Designing a minibinder against rubrerythrin

The target is rubrerythrin from Anaerostipes, or possibly one domain of it.

Target sequence: MTFSDSYKPAVTDSRPYPPIKVARRNPRYADMIVPALRAQSSELTAITTYIYQNWIFFQKHTSLAETISKIANVEMHHLQMLGTLVTLLGGDPSFAQDTCQCWTGNAPGYTHNIRKAMKDNVEAEEAAANFYLETASKIQDQFVCAVLNRIAMDEKIHAKIFRHYLNNLSC

The site is largely helical, with loops alongside. The target's Tyr52, Trp55, Ile56 and Phe58 form an aromatic-rich patch, while its Leu44, Ile47, Ile51, Met76 and Leu79 offer an aliphatic surface. Its loops contribute Pro93, Phe95 and Tyr110.

The binder is a 65-residue, three-helix protein with this starting sequence: DKEYEKELEEVAEAIANGELTPAEAMQKFQETAAKYYPNGLSFEQLQIFLKALKEAAEQVAKKNN

Modelled complex:
């Protein structure tokens, strides 16, 4: 059973993104944020997973696939924000962090089972929101915290969207 | 960098044309990145990679409408 074309949720919080700036250079804060860029459980993993899901679900679940694609675009924007933030903090936003927890081609979720995909997406988005909120709680830079907290709001919205799909699957 | 981007675009076209399955396309994207940058991607090179993935998704959507 396909989802109704009437479910076209907003994929971002309605408030504008804060300016991407820092109070001062702090490489320790950069190190705390870098896992969100390129660890196995990262924005990069979310982007690649959601694009793959768009490819495999588009023909039979077109509305869901379109929403997933919009969410992937939001995650790409988050990646750009975080890369800029890490750079301003004095860190290195490159993909070539040390060999532990580097992103590889095995990181994305490749399941073709739509129920499992939606469940995995809910869990990933909830974990991401918690990561950003917890990281912000340990940082005493108001500009950095504003960015992390704003990104977390989008992740909470994504989790709700994926939970909607999960709860409305007939199989 | 121009050659890297061109090869990524070719993969995007191949999945849009049905020449590659989704799994094959993802593997080709990863192989291309590893071919040009075996020690990892700079942030700029990663942005190019992700742009190619987004382009592929847009092309697949066009072909299925």

At the outset, all three binder helices meet the target's Trp55, and the third also runs across the aliphatic surface. Every structure and binding outcome here is computed, and none is measured. Each design is made from the best design so far and compared with it.

The first design carries Ile15Tyr in the binder's first helix, where isoleucine rests against the target's Trp55. Predicted affinity is essentially unchanged, and the mutation is not kept. Tyrosine still meets Trp55, while small contacts elsewhere are gained and lost. The position seems to have room for a ring without profiting from one.

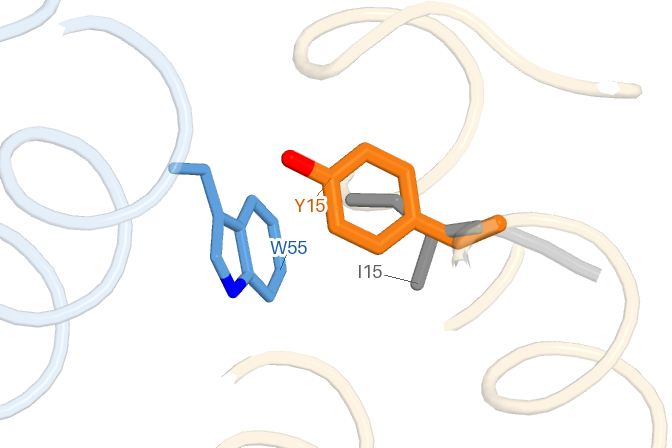
Ile15Tyr beside the target's Trp55, with the old side chain in gray, the new one in orange and target residues in blue. In every panel, a dashed line is a polar contact in that particular model; the text goes by what most predictions agree on, which may be fewer bonds.

Leu53Ala shortens a third-helix residue that lies against the target's Ile51 and Trp55. This design underperforms in silico and is dropped. It cannot be placed reliably on the target, but a lone methyl group probably leaves a gap where leucine covered hydrophobic surface.

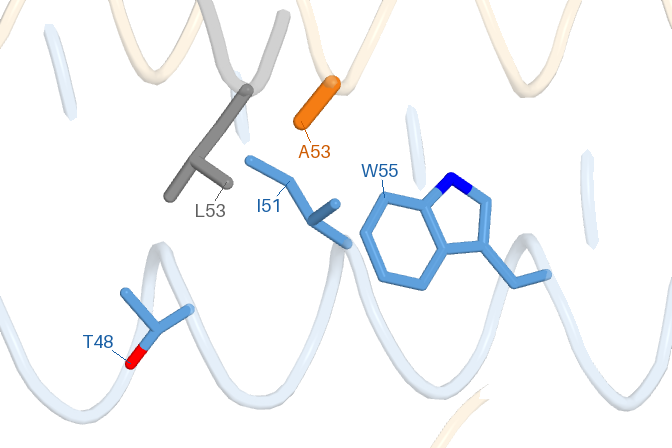
Leu53Ala with the target's Thr48, Ile51 and Trp55.

Pro22Val/Phe43Leu changes two separate patches. Pro22, in the second helix, contacts the target's Tyr52, Trp55 and Ile56, and Phe43, in the third, covers its Leu79, Gln80, Gly83 and Pro93. Predicted affinity decreases, so both original residues stay. The modelled placement is uncertain, and the cost could come from losing proline's compact ring, phenylalanine's broad face or both.

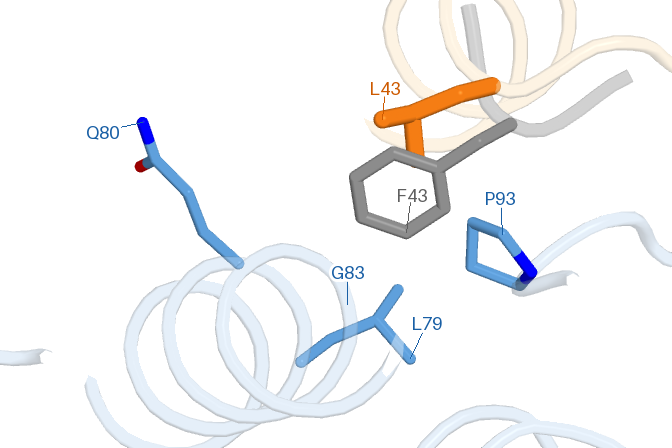
Phe43Leu, laid onto the earlier design's pose, with the target's Leu79, Gln80, Gly83 and Pro93.

Leu50Phe/Ala61Asn alters the third helix, where Leu50 meets the target's Leu44 and Ile47, and Ala61 meets its Phe58. The design ranks about level and is not adopted. With no trustworthy pose, there is no telling whether both mutations are harmless or one offsets the other.

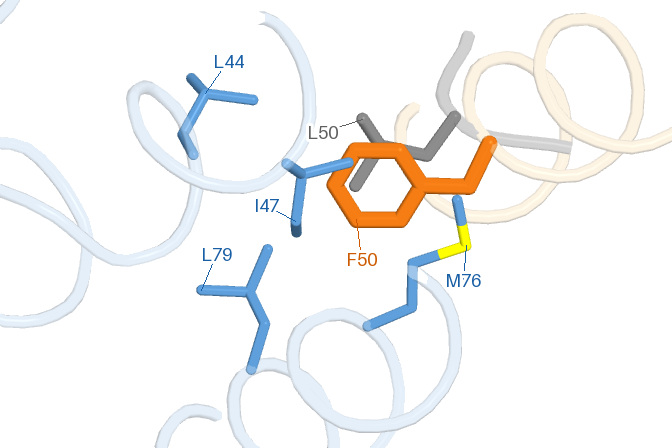
Leu50Phe with the target's Leu44, Ile47, Met76 and Leu79.

Next comes Leu53Met/Val60Leu. Leu53 contacts the target's Ile51 and Trp55, whereas Val60 only grazes Trp55. This is a better predicted binder and becomes the best design so far. Met53 keeps leucine's partners and reaches the target's Thr48, and Leu60 now sits against Trp55, although the binder's Leu46 loses touch with the target's Leu79. Both longer side chains plausibly fill space around the tryptophan, but their contributions cannot be separated.

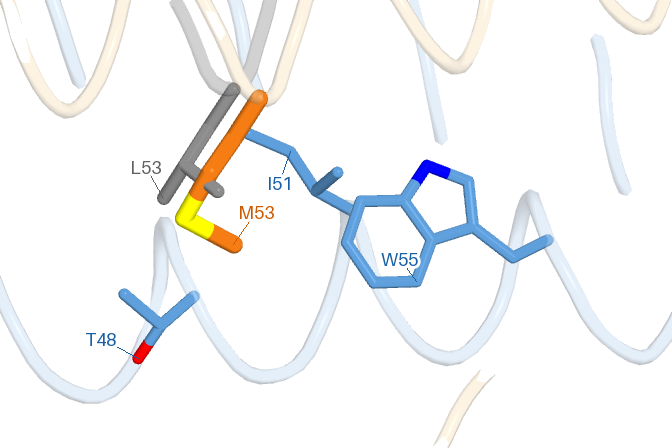
Leu53Met with the target's Thr48, Ile51 and Trp55.

Pro22Ile replaces the proline nestled among the target's Tyr52, Trp55 and Ile56. Predicted affinity falls sharply, and proline is retained. No dependable pose emerges. Proline suits the start of a helix and takes little room, so a branched side chain may disturb the helix or crowd the target, which would also fit the earlier design containing valine here.

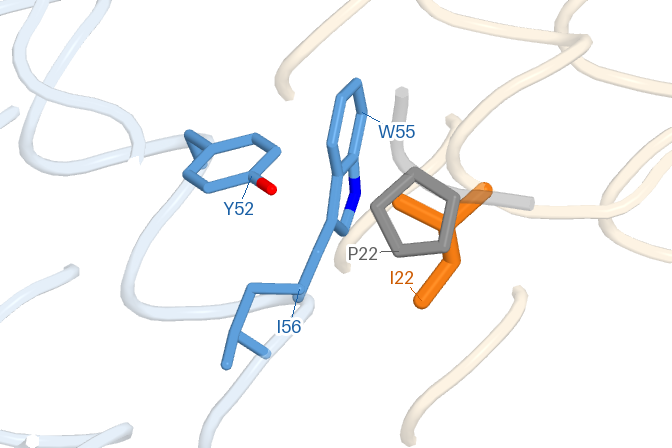
Pro22Ile with the target's Tyr52, Trp55 and Ile56.

Ala57Leu enlarges a third-helix residue that just brushes the target's Asn54 and Trp55. The design ranks far worse and is discarded. Its binding mode is unresolved, but the likely trouble is crowding: a light contact need not mean there is space to fill.

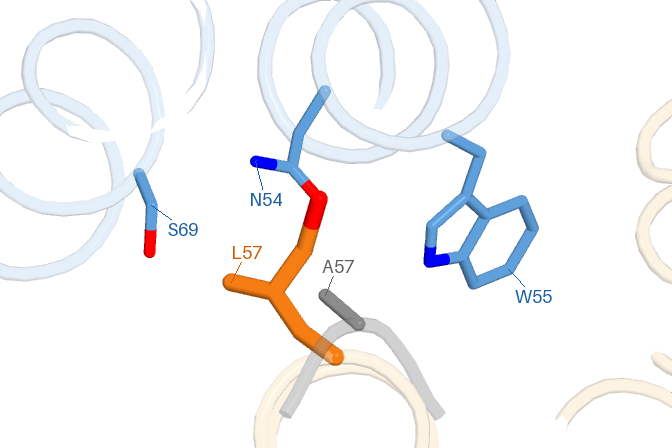
Ala57Leu with the target's Asn54, Trp55 and Ser69.

In the second helix, Phe29Ile swaps out a ring that leans on the target's Trp55. The result is a much poorer predicted binder with no settled pose, so phenylalanine stays. Isoleucine is hydrophobic too, but probably lacks the reach and flat face needed to meet the indole, and it may support the binder's own core less well.

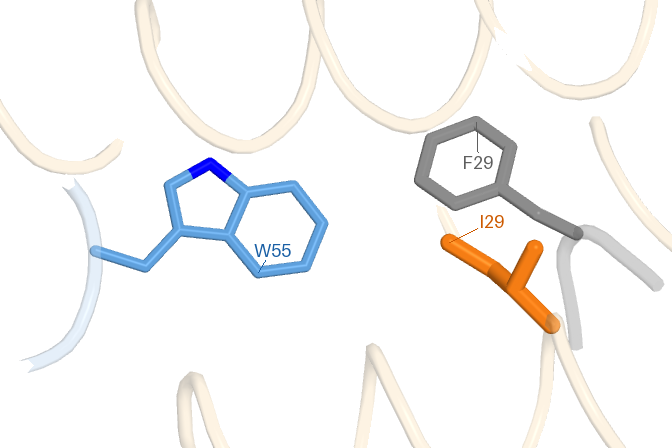
Phe29Ile beside the target's Trp55.

Asn39Phe/Leu50Tyr changes a loop residue that skims the target's Ala96, along with the leucine against its Leu44 and Ile47. Predicted affinity drops steeply, and neither mutation is kept. The complex cannot be modelled with confidence. Since a design with phenylalanine at 50 held level, burying tyrosine's hydroxyl is one suspect, but the loop mutation could equally be responsible.

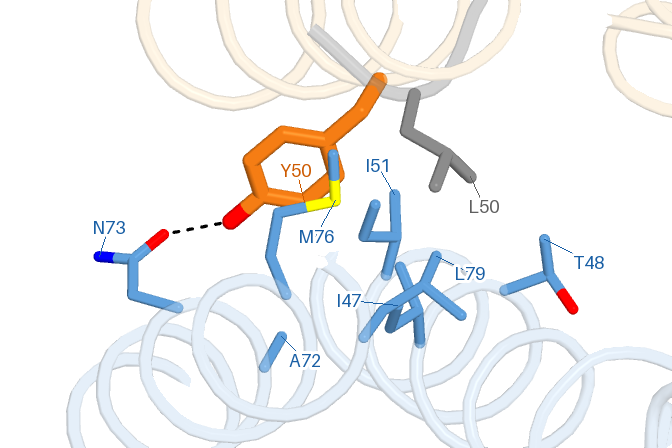
Leu50Tyr with the target's Ile47, Ile51, Met76, Leu79 and neighboring residues.

Leu60Asn puts an amide in place of the leucine lying against the target's Trp55. It underperforms badly in silico and is set aside. There is no reliable structure to inspect, but asparagine is close to leucine in size, which suggests that this position needs hydrophobic character.

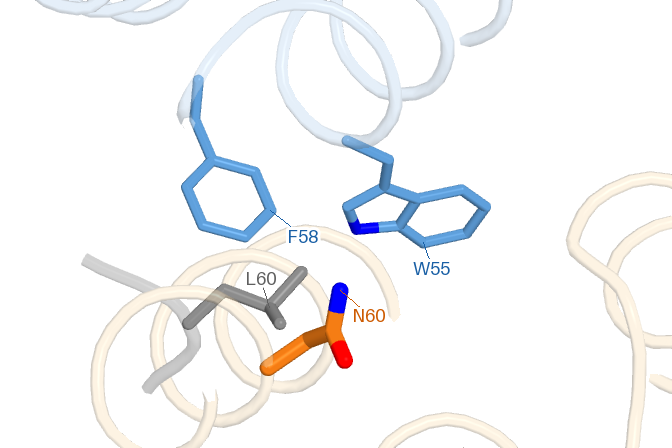
Leu60Asn with the target's Trp55 and Phe58.

Ala61Lys lengthens a residue near the end of the third helix that, in the best design so far, has no consistent target contact. Predicted affinity rises, and the lysine is carried forward. It lies along the target's Phe58 and forms a salt bridge with its Glu66, so both the hydrocarbon stem and the charged tip seem useful. Elsewhere, the binder's Lys54 and Asn64 gain hydrogen bonds to the target's Ser69 backbone and Gln59, respectively, while the binder's Ala25 leaves Trp55.

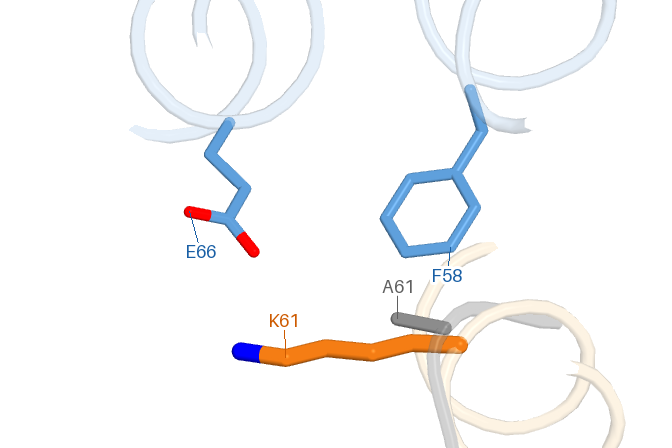
Ala61Lys with the target's Phe58 and Glu66.

In Lys54Ile/Ala57Asp, the lysine being replaced lies against the target's Ile51 and Met76 and hydrogen-bonds to its Ser69 and Asn73, while the alanine sits lightly by its Asn54 and Trp55. The design ranks much worse and is dropped. No clear pose is found. Isoleucine cannot make lysine's hydrogen bonds, and aspartate brings bulk and charge to a spot that already looks tight, so either could contribute.

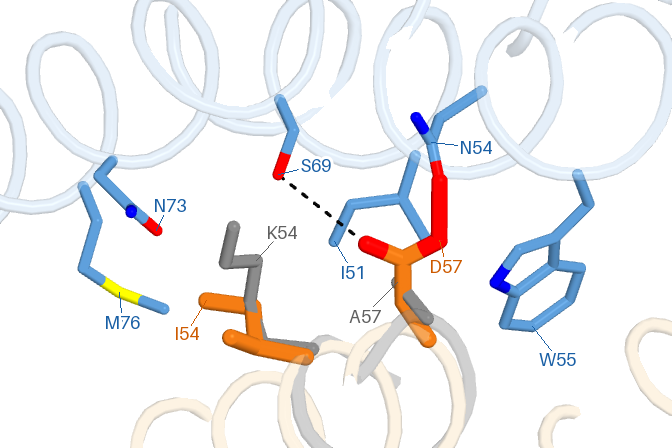
Lys54Ile/Ala57Asp with the target's Ile51, Asn54, Trp55, Ser69, Asn73 and Met76.

Met53Trp puts the largest side chain where methionine touches the target's Thr48, Ile51 and Trp55. Predicted affinity decreases greatly, and methionine remains. The model gives no firm placement, but a rigid indole probably cannot fit the space that a flexible chain occupies.

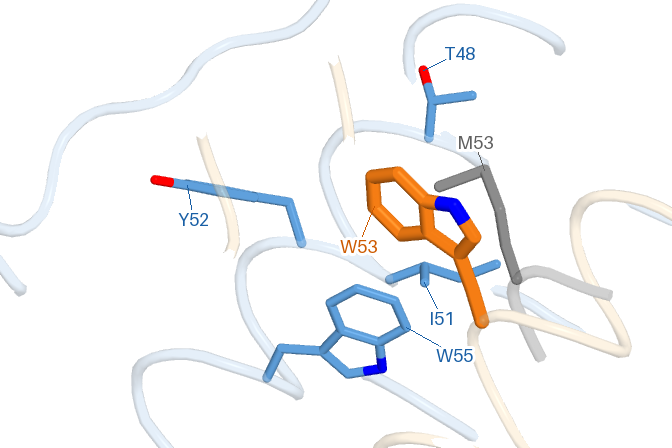
Met53Trp with the target's Thr48, Ile51, Tyr52 and Trp55.

Met53Phe tests a smaller ring against the same target residues, Thr48, Ile51 and Trp55. This is also a far poorer predicted binder, with an uncertain pose, and is not kept. Taken together, the variants suggest that position 53 needs more than alanine offers, in an aliphatic shape that can follow the surface.

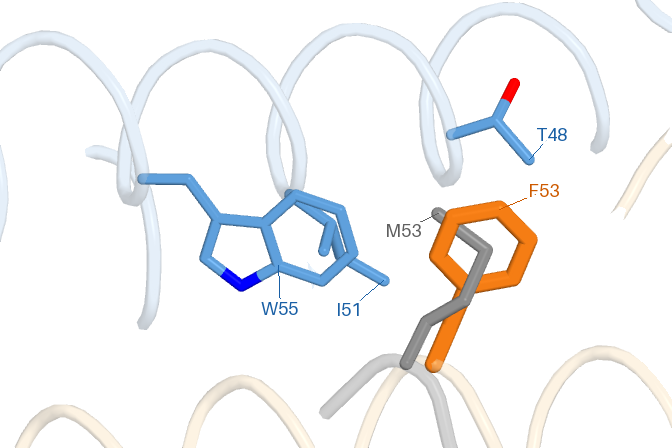
Met53Phe with the target's Thr48, Ile51 and Trp55.

Back in the second helix, Ala23Phe replaces a residue in only glancing contact with the target's Tyr52. It outperforms the best design so far in silico and takes its place. The new ring meets the target's Tyr110, probably burying aromatic surface that alanine could not reach. The binder's Met53 also gains a backbone hydrogen bond to the target's Trp55, while Pro22 loses contact with that tryptophan.

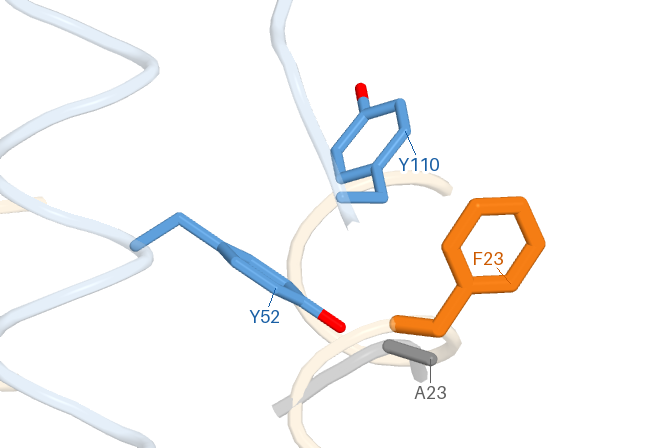
Ala23Phe with the target's Tyr52 and Tyr110.

Ile15Leu/Leu46Ala alters the isoleucine on the target's Trp55 and a third-helix leucine that now touches its Leu44 and Phe95. Predicted affinity increases, and both mutations are carried forward. Leu15 stays on Trp55, Ala46 keeps only Phe95, and the binder's Gln30 gains contact with the target's Trp103. These contacts do not readily explain the gain. Both new residues favor helices more than those they replace, which may help, but neither is tested alone.

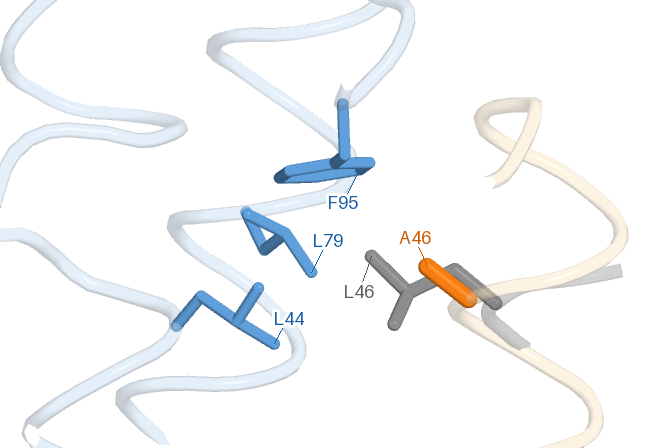
Leu46Ala with the target's Leu44, Leu79 and Phe95.

Asn39Lys/Lys54Met changes two polar residues. Asn39 now makes a backbone-to-backbone hydrogen bond with the target's Gln97, and Lys54 contacts its Ile51 and Met76 and hydrogen-bonds to its Asn73. Predicted affinity holds about steady, and the pair is not adopted. Lys39 only skirts the target's loop, and Met54 retains just Ile51, while the binder's Pro22 regains Trp55. The lost hydrogen bonds therefore seem dispensable or compensated for, which hints that Ala57Asp, or isoleucine's branching at 54, explains the earlier Lys54Ile/Ala57Asp result.

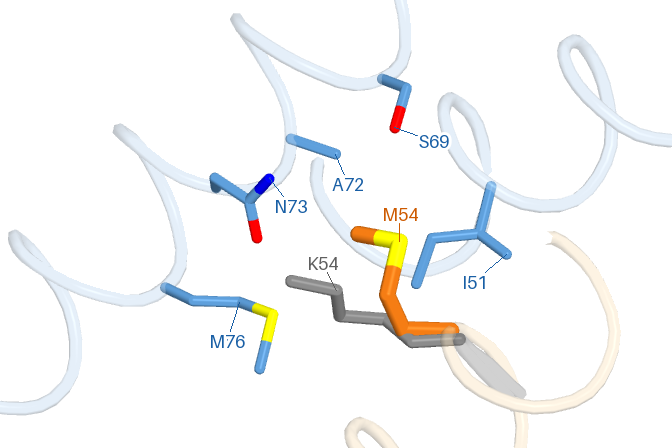
Lys54Met with the target's Ile51, Ser69, Ala72, Asn73 and Met76.

Phe43Tyr adds a hydroxyl to the ring that spans the target's Leu79, Gln80, Gly83, Pro93 and Phe95. The design ranks worse, so phenylalanine is kept. Tyrosine hydrogen-bonds to the backbone of Gln80 but loses Gly83, Pro93 and Phe95, and the binder's Gln47 loses its own hydrogen bond to Gln80. Accommodating the hydroxyl apparently displaces the ring, at a cost the new bond does not repay.

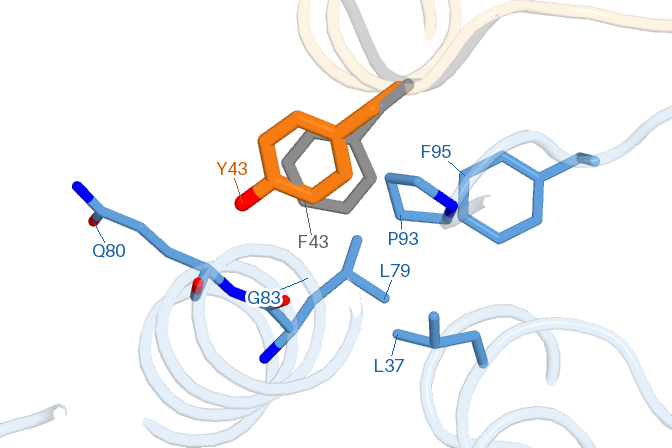
Phe43Tyr with the target's Leu37, Leu79, Gln80, Gly83, Pro93 and Phe95.

The best design overall carries Ile15Leu/Ala23Phe/Leu46Ala/Leu53Met/Val60Leu/Ala61Lys. It is a far better predicted binder than the starting design, and its interface is modelled with confidence.

Final sequence: DKEYEKELEEVAEALANGELTPFEAMQKFQETAAKYYPNGLSFEQAQIFLKAMKEAAEQLKKKNN

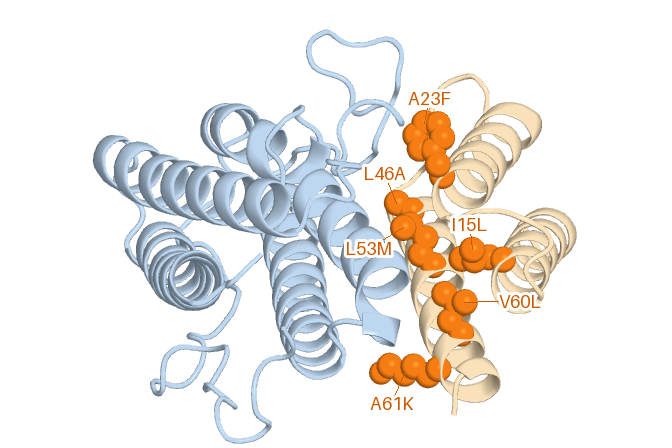
The final complex, with the target in pale blue, the binder in pale orange and the side chains that differ from the start as orange spheres.

The predictions favor a binder that surrounds the target's Trp55 with well-fitted hydrophobic side chains, here Leu15, Met26, Phe29, Met53, Ala56 and Leu60. Position 29 prefers its aromatic ring, 53 a flexible aliphatic chain and 60 a nonpolar one, while 15 is more forgiving. Nearby, the binder does best with proline at 22 and alanine at 57. Its Phe43 and Leu50 cover the other hydrophobic patch, and its loop residues 39 and 41 pair with the target's backbone at Gln97 and Phe95.

At the margins, the predictions reward phenylalanine at 23 against the target's Tyr110, and lysine at 61 across its Phe58 toward Glu66. They argue against alanine or aromatic rings at 53, branched replacements for Pro22 or Phe29, bulk at 57, an amide at 60 and a hydroxyl on the ring at 43. Throughout, close nonpolar fit appears to matter more to predicted affinity than any single hydrogen bond.